Target, ATP synthase subunit delta from an unclassified Oscillospiraceae bacterium (possibly one domain of it): MNETGREYATAIFEIALEEDIRNEIYDSLALVKRVFRRERVYIDFLMSPAIPSSDRIEALEQSFSGQINDHVLGLLTVMTLKGHIRYIFDCIEAFRVLYRESTAKSDAYVTSAVELTDDEKAKLKAALTKRSGHKVYMRYKIDPSLMGGLIVEMDNYRYDGSLKHKLKEIKEVMEQ
Starting binder, a 63-residue minibinder and the first template: MSTKEIRKIIIYFMRKISKYYRVKEKLSSSSSSSSSSELREEYEKERKEFEKFAEEFEKLLDE

Predicted structure:
């Protein structure tokens, strides 16, 4: 995978995350891919040093304006200005990898002895989201037979409770 | 220049260019002359910024 294409993909992916528009960017890039695969000479045109940059940018606007997200049009413009549009397919593939990883979902099954407060739920969701790197669906159960503590089951992992979590932290301090 | 610094520069230019396209699209679809006056002023600002960035971007990423 070309490293330059990956840098462009990472850049637009950061924008997509910040604005929460990953799906829109993904759809726009899919359209761009279809156009460039069908019209191979278009990449040759965009890469030609004999054609003024303004003409190449205008062609991009005429082809894609109103049909793709403006950030994607900006991506194409930046890559064309720098003579990197030849890496557009590498860029799109790198984005697909990032997109697939970021849209993976995890079901988190949380069992507690007593009902968690909204603040505790928010903190737990944030921690699990950080651990998994993607969206987490929280499912809560109350099981008084736990006598105390918290069990979390997510993906292939099982975490035995807030008591076990606290004992792990205390163990590092007290058993040293 | 580090990979992380290059990425920040790319993001910065992409955001500026995207704003230019957004304003240009709004201007081309406008039907009101009073709304068009404010929108045209914003377009001219973004167009000048785009031209500036295009020149700077080519210089910044050259050897």
């Amino acid at each position: 995978m070309n490293e330059t294409g990956r840098e462009y993909a990472t850049a637009i992916f950061e924008i997509a995350l910040e604005e929460d528009i990953r799906n829109e960017i993904y759809d726009s890039l899919a359209l761009v891919k279809r156009v460039f695969r069908r019209e191979r000479v278009y990449i040759d045109f965009l890469m030609s040093p004999a054609i003024p940059s303004s003409d190449r940018i205008e062609a991009l606007e005429q082809s894609f304006s109103g049909q793709i997200n403006d950030h994607v049009l900006g991506l194409l413009t930046v890559m064309t200005l720098k003579g990197h549009i030849r890496y557009i397919f590498d860029c799109i593939e790198a984005f697909r990898v990032l997109y697939r990883e970021s849209t993976a979902k995890s079901d988190a099954y949380v069992t507690s002895a007593v009902e968690l407060t909204d603040d505790e739920k928010a903190k737990l969701k944030a921690a699990l989201t950080k651990r998994s790197g993607h969206k987490v669906y929280m499912r809560y159960k109350i099981d008084p037979s736990l006598m105390g503590g918290l069990i979390v089951e997510m993906d292939n992992y099982r975490y035995d409770g807030s008591l076990k979590h606290k004992l792990k932290e205390i163990k590092e301090v007290m058993e040293q | 220049m580090s990979t992380k610094e290059i990425r920040k520069i790319i993001i910065y230019f992409m955001r500026k260019i995207s704003k230019y396209y957004r304003v240009k699209e709004k201007l081309s679809s406008s039907s009101s002359s009073s709304s068009s006056s404010e929108l045209r002023e914003e377009y001219e600002k973004e167009r000048k910024e785009f031209e500036k960035f295009a020149e700077e971007f080519e210089k910044l990423l050259d050897e």
Every structure described here, and every gain, loss or tie in binding, is a computational estimate and not a measurement.

p.Arg7Asn vs. the template: predicted weaker. Residue 7 sits near the start of the binder's first helix. The change replaced a long, positively charged side chain with a short, neutral, polar one. Neither the template nor the mutant had a binding pose that could be trusted, so no contact can be said to have been lost. The target surface has many acidic residues, and giving up a positive charge may have cost some attraction to it, but that is an inference from charge alone. The starting design remained the template.

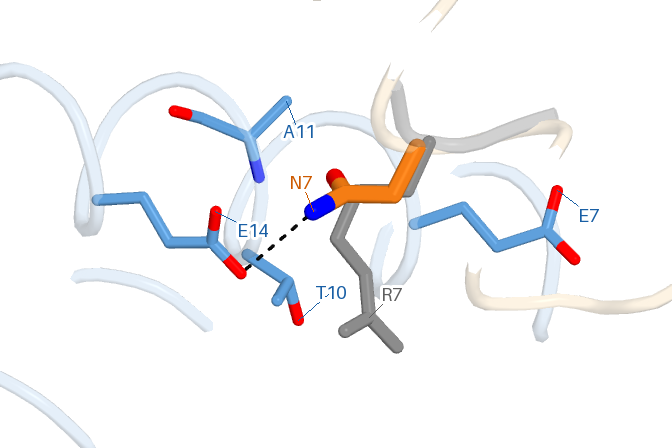
Close-up of p.Arg7Asn, with the old side chain gray, the new one orange, and the target's Glu7, Thr10, Ala11 and Glu14 blue. The close-ups each come from a single predicted structure, whose polar contacts are dashed; the text counts only contacts that most of the models share.

Entry type: variant. Change: p.Leu61Met. Verdict: predicted neutral for binding. Residue 61 lies in the loop at the binder's C-terminal end. Both side chains are hydrophobic and similar in size, Met being the more flexible. The template offered no reliable pose for comparison, but the mutant did: its Met61 packed against the target's Lys82, and the Met61 backbone hydrogen-bonded to that same lysine. These contacts did not translate into a predicted gain, perhaps because one flexible side chain at the edge of a binder adds little. The template was unchanged.

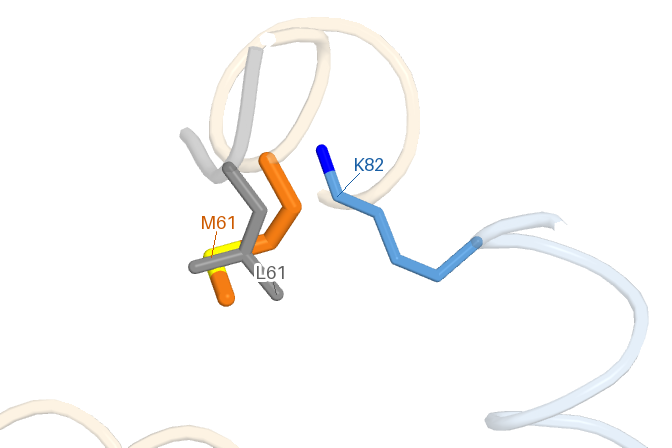
Close-up of p.Leu61Met, with the target's Lys82 drawn.

Variant p.Arg7Tyr/p.Met14Ala/p.Glu25Lys/p.Glu58Arg -> predicted affinity loss. The first three changes fall in helix 1 and the fourth in helix 2. Together they put an aromatic ring in place of a positive charge at 7, cut a large hydrophobic side chain down to a methyl group at 14, and reversed negative charges to positive at 25 and 58. No trustworthy pose existed before or after, so the contacts cannot explain the result. Shrinking residue 14 removes hydrophobic surface, which may have hurt, but the four changes came as a set and none can be blamed alone. The starting design was kept.

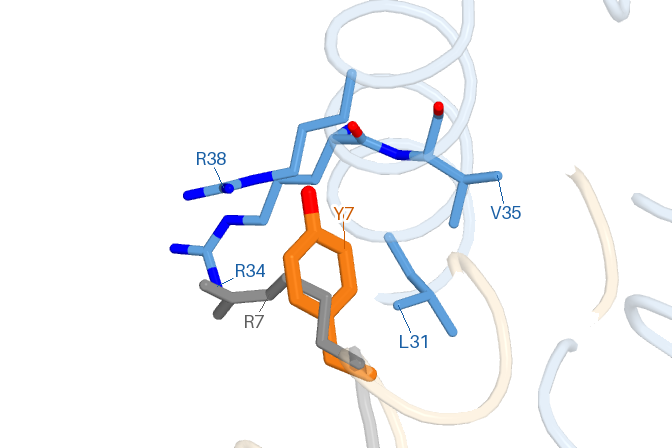
Close-up of p.Arg7Tyr, with the old binder laid onto the new pose and the target's Leu31, Arg34, Val35 and Arg38 drawn.

p.Lys24Ile vs. the template: predicted equivalent. Residue 24 is toward the far end of helix 1. The change swapped a long, charged side chain for a branched, hydrophobic one. The mutant's pose was reliable enough to read, and in it Ile24 made no lasting contact with the target. The template's Lys24 could not be assessed in the same way. A side chain that does not engage the target would be expected to matter little, which fits the tie. The template stayed as it was.

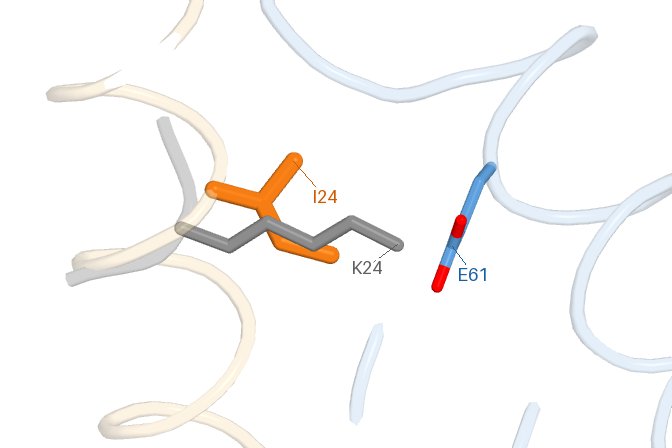
Close-up of p.Lys24Ile, with the target's Glu61 drawn.

Entry type: variant. Change: p.Met14Ile. Verdict: predicted strongly stabilizing for binding. Residue 14 is in the middle of helix 1. The template still had no dependable pose, whereas the mutant had one, with Ile14 packed against the target's Ile15, His71, Gly74 and Leu75. Both the old and the new side chains are hydrophobic, so greasiness alone does not separate them. Ile is branched and stiffer than Met, and may therefore lose less freedom when it is buried. This was a single change, so the large predicted gain belongs to it. p.Met14Ile was carried forward into a new template.

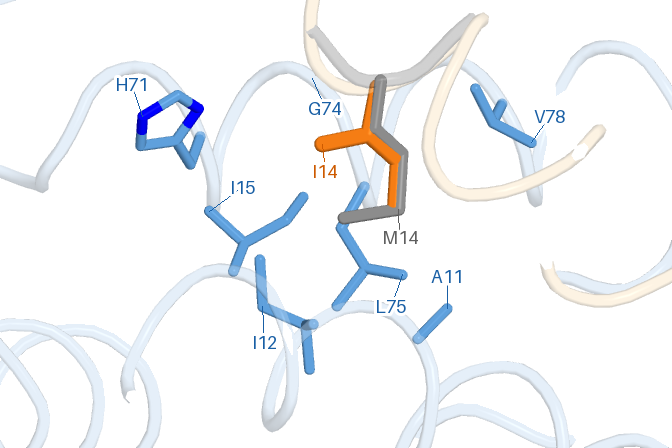
Close-up of p.Met14Ile, with the target's Ala11, Ile12, Ile15, His71, Gly74, Leu75 and Val78 drawn.

Variant p.Arg7Lys/p.Ile10Tyr/p.Glu25Lys/p.Glu58Lys -> predicted affinity gain. The first three positions are in helix 1, the last in helix 2. In the template, Arg7 formed salt bridges with the target's Glu7 and Glu14; Lys7 kept only the one to Glu14, along with packing on Thr10 and Ala11. Residue 10 moved from packing on the target's Tyr8 and Ala11 to packing on Glu7 and Tyr8. Glu25 had sat close to the target's Asp70, like charge near like, while hydrogen-bonding to Ser65 and the backbone of Gly66; Lys25 formed a salt bridge with Asp70 instead. Lys58 gained a hydrogen bond to Ser53 and a backbone hydrogen bond to Lys82. Elsewhere, the binder's Ile6 now packed on Glu7 and its Lys24 on Glu61. Turning repulsion into attraction at 25 is a plausible contributor, though the set was tested only as a whole. All four changes were carried forward.

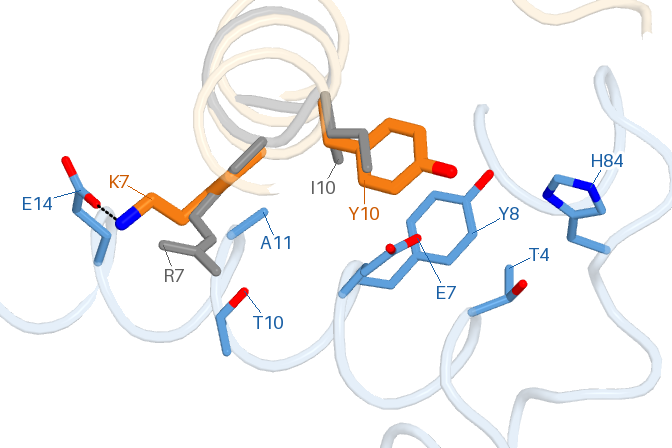
Close-up of p.Arg7Lys and p.Ile10Tyr, with the target's Thr4, Glu7, Tyr8, Thr10, Ala11, Glu14 and His84 drawn.

p.Phe13Tyr/p.Ser35Ala vs. the template: predicted stronger. Residue 13 is in helix 1, and residue 35 is in the loop linking the two helices. The first change added a hydroxyl group to an aromatic ring; the second removed one from a small side chain. Residue 13 only grazed the target's Val78 before and after, and residue 35 made no lasting contact in either case. The one new contact was at a distance, where the binder's Lys58 came to pack on the target's Leu81. The contacts do not really account for the gain, and it cannot be divided between the two changes. Both were carried forward.

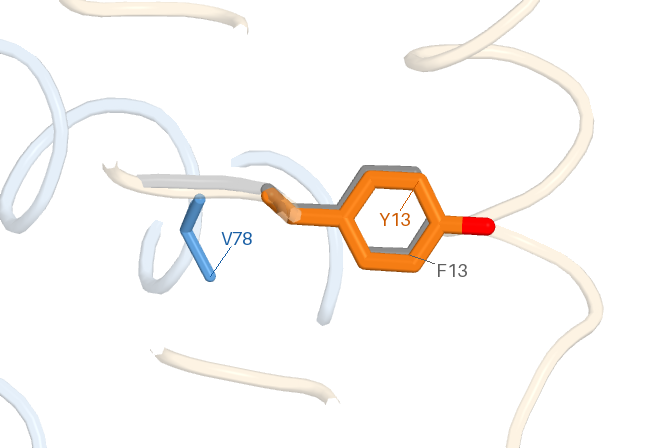
Close-up of p.Phe13Tyr, with the target's Val78 drawn.

Entry type: variant. Change: p.Ile6Val/p.Lys25Asn/p.Phe50Ile/p.Leu60Trp. Verdict: predicted destabilizing for binding. Positions 6 and 25 are in helix 1, 50 is in helix 2, and 60 is in the C-terminal loop. Val6 still packed on the target's Glu7. Asn25 hydrogen-bonded to Ser65 but lost the salt bridge to Asp70, and Ile50 no longer packed on Ile57 and Thr77 as Phe50 had. Trp60 kept its backbone hydrogen bond to Lys82 and added packing there, as did the binder's Leu61. Meanwhile Ile14 let go of Val78, and Lys58 lost Leu81 and its own backbone bond to Lys82. The likeliest reading is that the new loop contacts did not repay the lost charge pairing and packing, with no single change identified as the cause. The template was retained.

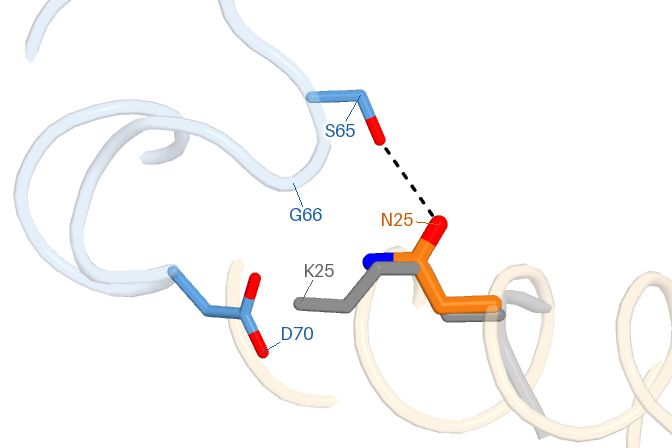
Close-up of p.Lys25Asn, with the target's Ser65, Gly66 and Asp70 drawn.

Variant p.Lys7Arg/p.Phe50Ala/p.Phe57Tyr/p.Lys58Phe -> predicted affinity loss. Position 7 is in helix 1 and the others are in helix 2. Arg7 paired with both Glu7 and Glu14 of the target, one salt bridge more than Lys7 had made. In helix 2, however, Ala50 lost the packing on Ile57 and Thr77, and Tyr57 lost that on Val78 and Lys82. Phe58 packed on Val78 and Lys82 and kept its backbone bond to Lys82, but gave up the hydrogen bond to Ser53 and the packing on Leu81. The binder's Thr3 gained contact with Glu7, while Ile6, Ile14 and Leu60 each lost one. An extra charge pair probably could not offset so much lost hydrophobic contact, though the changes were not separated. The template was kept.

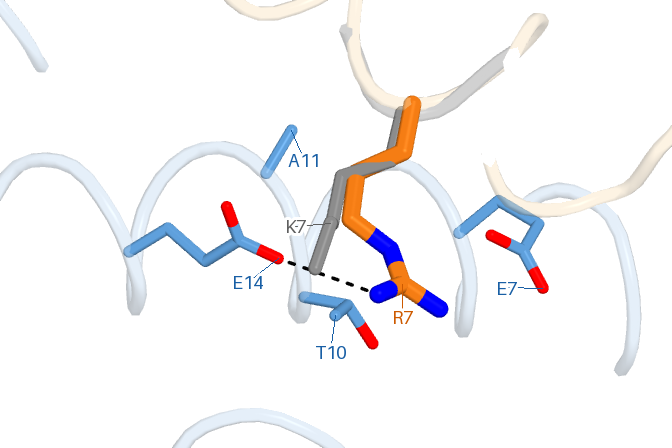
Close-up of p.Lys7Arg, with the target's Glu7, Thr10, Ala11 and Glu14 drawn.

p.Leu60Val vs. the template: predicted equivalent. Residue 60 is in the C-terminal loop, and the change trimmed one branched hydrophobic side chain to a slightly smaller one. Leu60 had met the target through a backbone hydrogen bond to Lys82, and Val60 did the same. Because the contact comes from the backbone, it would be expected to tolerate a modest change of side chain, and the tie agrees with that. The template did not change.

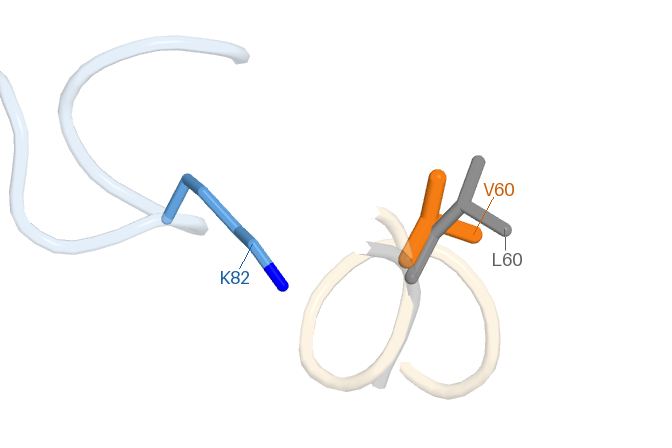
Close-up of p.Leu60Val, with the target's Lys82 drawn.

Entry type: variant. Change: p.Tyr10Val/p.Leu61Ile. Verdict: predicted destabilizing for binding. Position 10 is in helix 1 and position 61 in the C-terminal loop. Tyr10 had packed on the target's Glu7 and Tyr8; Val10 packed on Tyr8 and Ala11 and no longer reached Glu7. Ile61 packed on Lys82, which Leu61 had only brushed. Three contacts disappeared elsewhere: Ile6 with Glu7, Ile14 with Val78, and the backbone bond from Leu60 to Lys82. Losing a broad aromatic ring at 10 may have mattered more than the small gain at 61, but the pair was tested together. The template stood.

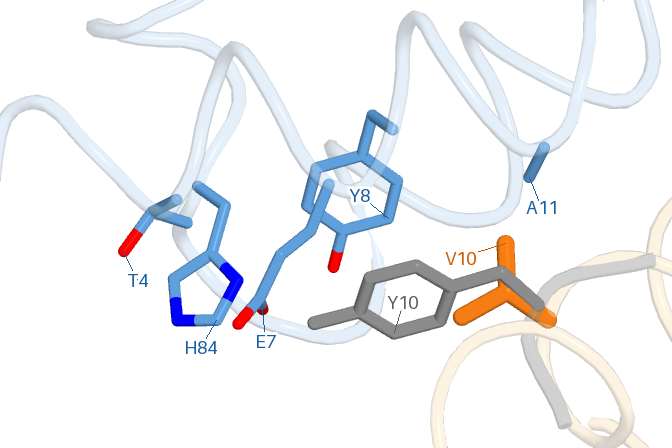
Close-up of p.Tyr10Val, with the target's Thr4, Glu7, Tyr8, Ala11 and His84 drawn.

Variant p.Lys7Phe/p.Tyr10Arg/p.Ala54Leu/p.Lys58Tyr -> predicted affinity loss. Positions 7 and 10 are in helix 1, 54 and 58 in helix 2. Phe7 still packed on Thr10, Ala11 and Glu14 but could not keep the salt bridge to Glu14. Arg10 held on to Glu7 and Tyr8 and added a salt bridge to Glu7. The larger Leu54 touched the target's Leu81 less than Ala54 had. Tyr58 kept the hydrogen bond to Ser53 and packed there, but lost Leu81 and the backbone bond to Lys82. Tyr13 gained packing on Val78, while Ile6, Ile14 and Phe50 each lost a contact. A bulkier residue at 54 may have fitted poorly, yet the loss belongs to the whole set. The template remained in place.

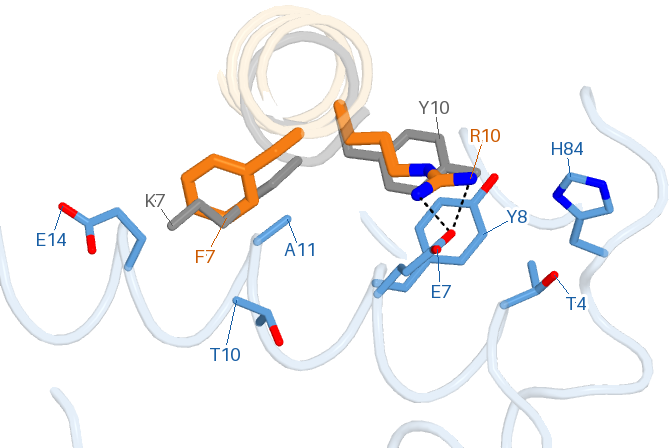
Close-up of p.Tyr10Arg and p.Lys7Phe, with the target's Thr4, Glu7, Tyr8, Thr10, Ala11, Glu14 and His84 drawn.

p.Phe53Asn vs. the template: predicted stronger. Residue 53 is in helix 2, and the change replaced a large hydrophobic ring with a small polar side chain. Neither Phe53 nor Asn53 made a lasting contact with the target, so the interface itself does not explain the gain. One possibility is that a polar side chain is better suited to a position away from the target if it faces water. This was a single change, so the predicted improvement is its own. p.Phe53Asn was carried forward.

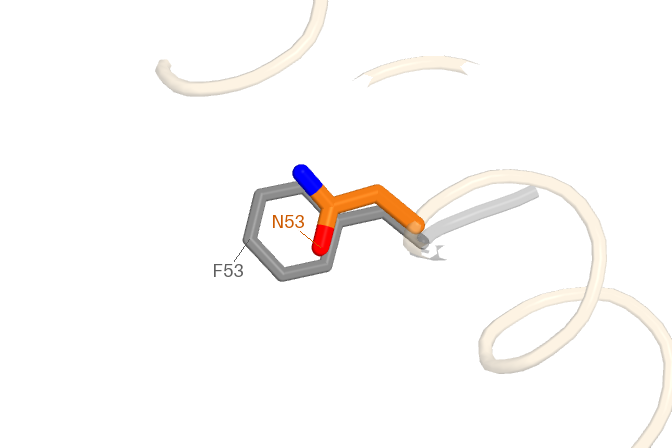
Close-up of p.Phe53Asn, with no target residue close enough to be drawn.

Entry type: variant. Change: p.Ile14Met/p.Tyr21Lys. Verdict: predicted strongly destabilizing for binding. Both positions are in helix 1. In the template, Ile14 packed on the target's Ile15, His71, Gly74, Leu75 and Val78. Tyr21 packed on Glu61, Asp70, Leu73 and Gly74 and hydrogen-bonded to Thr77. The mutant no longer gave a dependable pose, so its replacement contacts cannot be described. Two well-packed side chains were altered at once, one of them an aromatic ring exchanged for a charged chain, and losing that packing is the probable reason for the large drop. How much each change contributed is unknown. The template was kept.

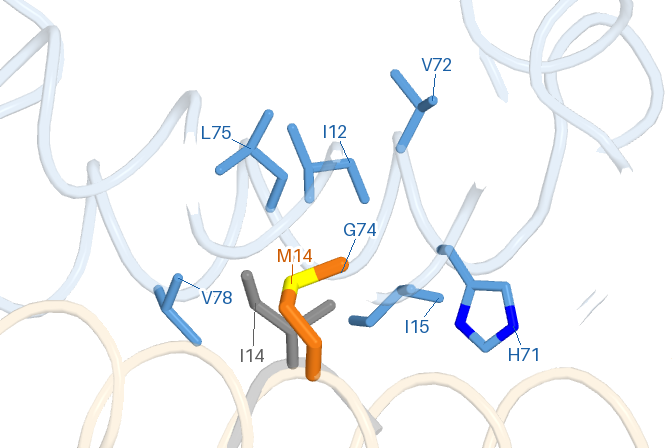
Close-up of p.Ile14Met, with the mutant laid onto the earlier design's pose and the target's Ile12, Ile15, His71, Val72, Gly74, Leu75 and Val78 drawn.

Variant p.Lys4Glu -> predicted affinity parity. Residue 4 is near the start of helix 1, and the change reversed its charge. Lys4 had made no lasting contact with the target. Glu4 sat close to the target's Glu14, an unfavorable pairing of like charges, while the binder's Tyr21 gained packing on Thr77. The small penalty and the small benefit may have cancelled out, though neither was measured separately. The template was unchanged.

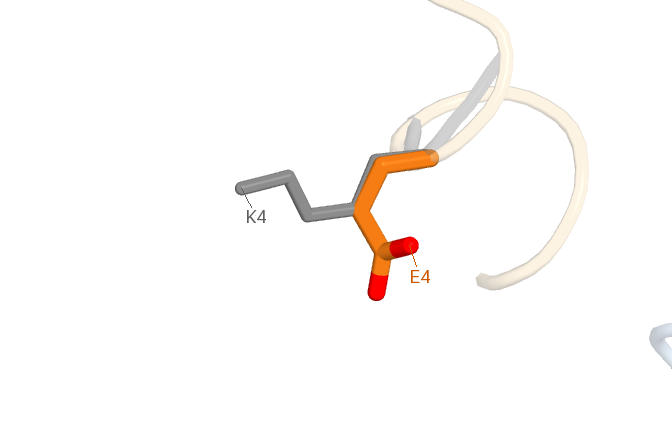
Close-up of p.Lys4Glu, with no target residue close enough to be drawn.

p.Thr3Ser vs. the template: predicted equivalent. Residue 3 is at the beginning of helix 1. The change removed a methyl group and kept the hydroxyl. Thr3 had made only slight contact with the target's Glu3 and Glu7, whereas Ser3 formed a hydrogen bond to Glu7. One polar contact at the end of a helix, where water competes for it, may be worth little. The template stayed the same.

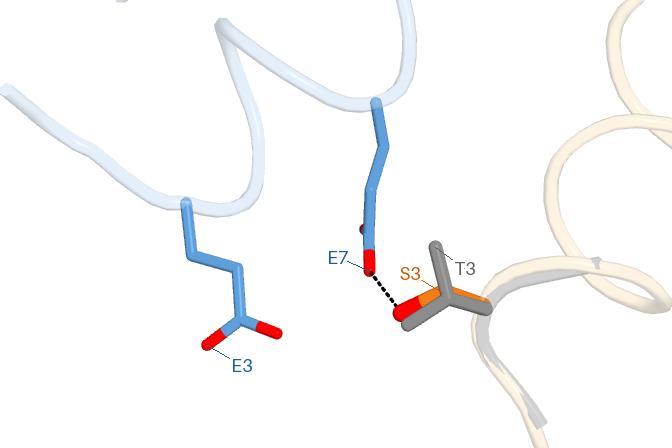
Close-up of p.Thr3Ser, with the target's Glu3 and Glu7 drawn.

Entry type: variant. Change: p.Leu27Tyr. Verdict: predicted neutral for binding. Residue 27 is at the far end of helix 1. The change put an aromatic ring with a hydroxyl group in place of a branched hydrophobic chain. Neither Leu27 nor Tyr27 made a lasting contact with the target, which fits the tie. The binder's Tyr21 did gain packing on Thr77, without any predicted benefit. The template was retained.

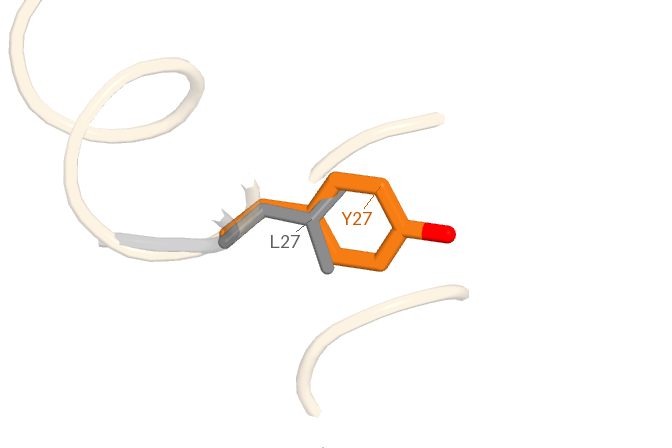
Close-up of p.Leu27Tyr, with no target residue close enough to be drawn.

Variant p.Ile11Val -> predicted affinity parity. Residue 11 is in helix 1, and the change removed one carbon from a branched hydrophobic side chain. Ile11 packed on the target's Ala11, Glu14 and Ile15, and Val11 packed on the same three. Similar shape and the same hydrophobic character probably explain why nothing shifted. The template was not replaced.

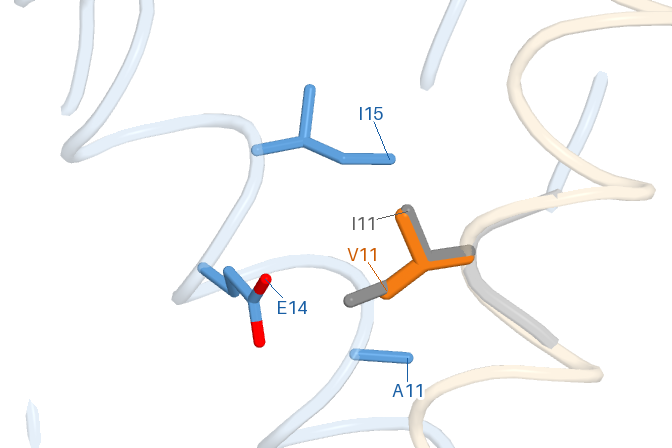
Close-up of p.Ile11Val, with the target's Ala11, Glu14 and Ile15 drawn.

The overall best was therefore the p.Phe53Asn mutant, which also carries p.Met14Ile, p.Arg7Lys, p.Ile10Tyr, p.Glu25Lys, p.Glu58Lys, p.Phe13Tyr and p.Ser35Ala. It is predicted to bind far more strongly than the starting design.
Final design: MSTKEIKKIYIYYIRKISKYYRVKKKLSSSSSSSASSELREEYEKERKEFEKNAEEFKKLLDE

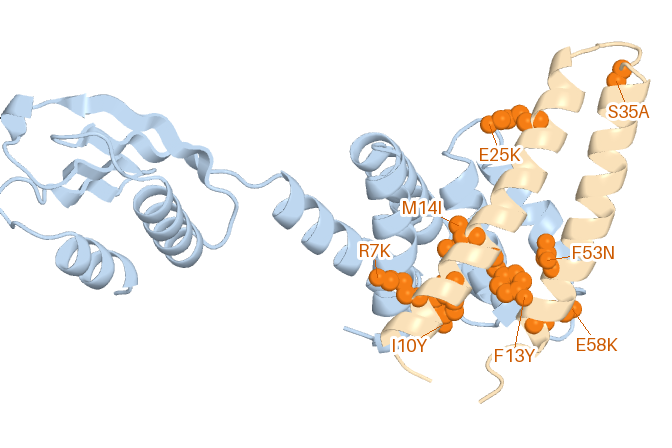
The whole final complex, with the target pale blue, the binder pale orange, and the side chains that differ from the start shown as orange spheres.

What does this target want from a binder? The predictions favor a first helix with a hydrophobic stripe. Its center is position 14, where Ile clearly outdid Met on its own; a return to Met, made together with a change at 21, went with a large loss. Position 11 needs a branched hydrophobic residue, and Ile and Val served equally. Tyr21 and Ile17 extend the stripe across the target's Gly74 and Thr77, although 17 was never varied and 21 was changed only alongside 14.

Around that stripe, the target is acidic. Basic side chains suit it: Lys7 pairs with Glu14, Arg15 with Glu18 and Glu19, Lys24 with Glu61, and Lys25 with Asp70. Replacing the original Arg7 with Asn was predicted to weaken binding, and the sets that put Tyr or Phe at 7, or Asn at 25, also lost. At 10, Tyr arrived in a winning set, while Val and Arg appeared in losing ones, so an aromatic residue is favored but not proven there.

The second helix and the final loop meet the target around Leu81 and Lys82. Small Ala54, aromatic Phe57 and Lys58 serve there, and Asp62 offers Lys82 an opposite charge. Replacements at 54, 57 and 58 were tried only in losing sets, so the evidence for each is indirect. Position 60 works through its backbone and accepted Val.

The predictions advise against disturbing position 14, stripping positive charge from the acidic face, and leaving a large hydrophobic residue at 53, away from the target. They also warn against counting contacts: new ones at 3 and 61 brought no predicted gain by themselves, while the gain at 53 came with none.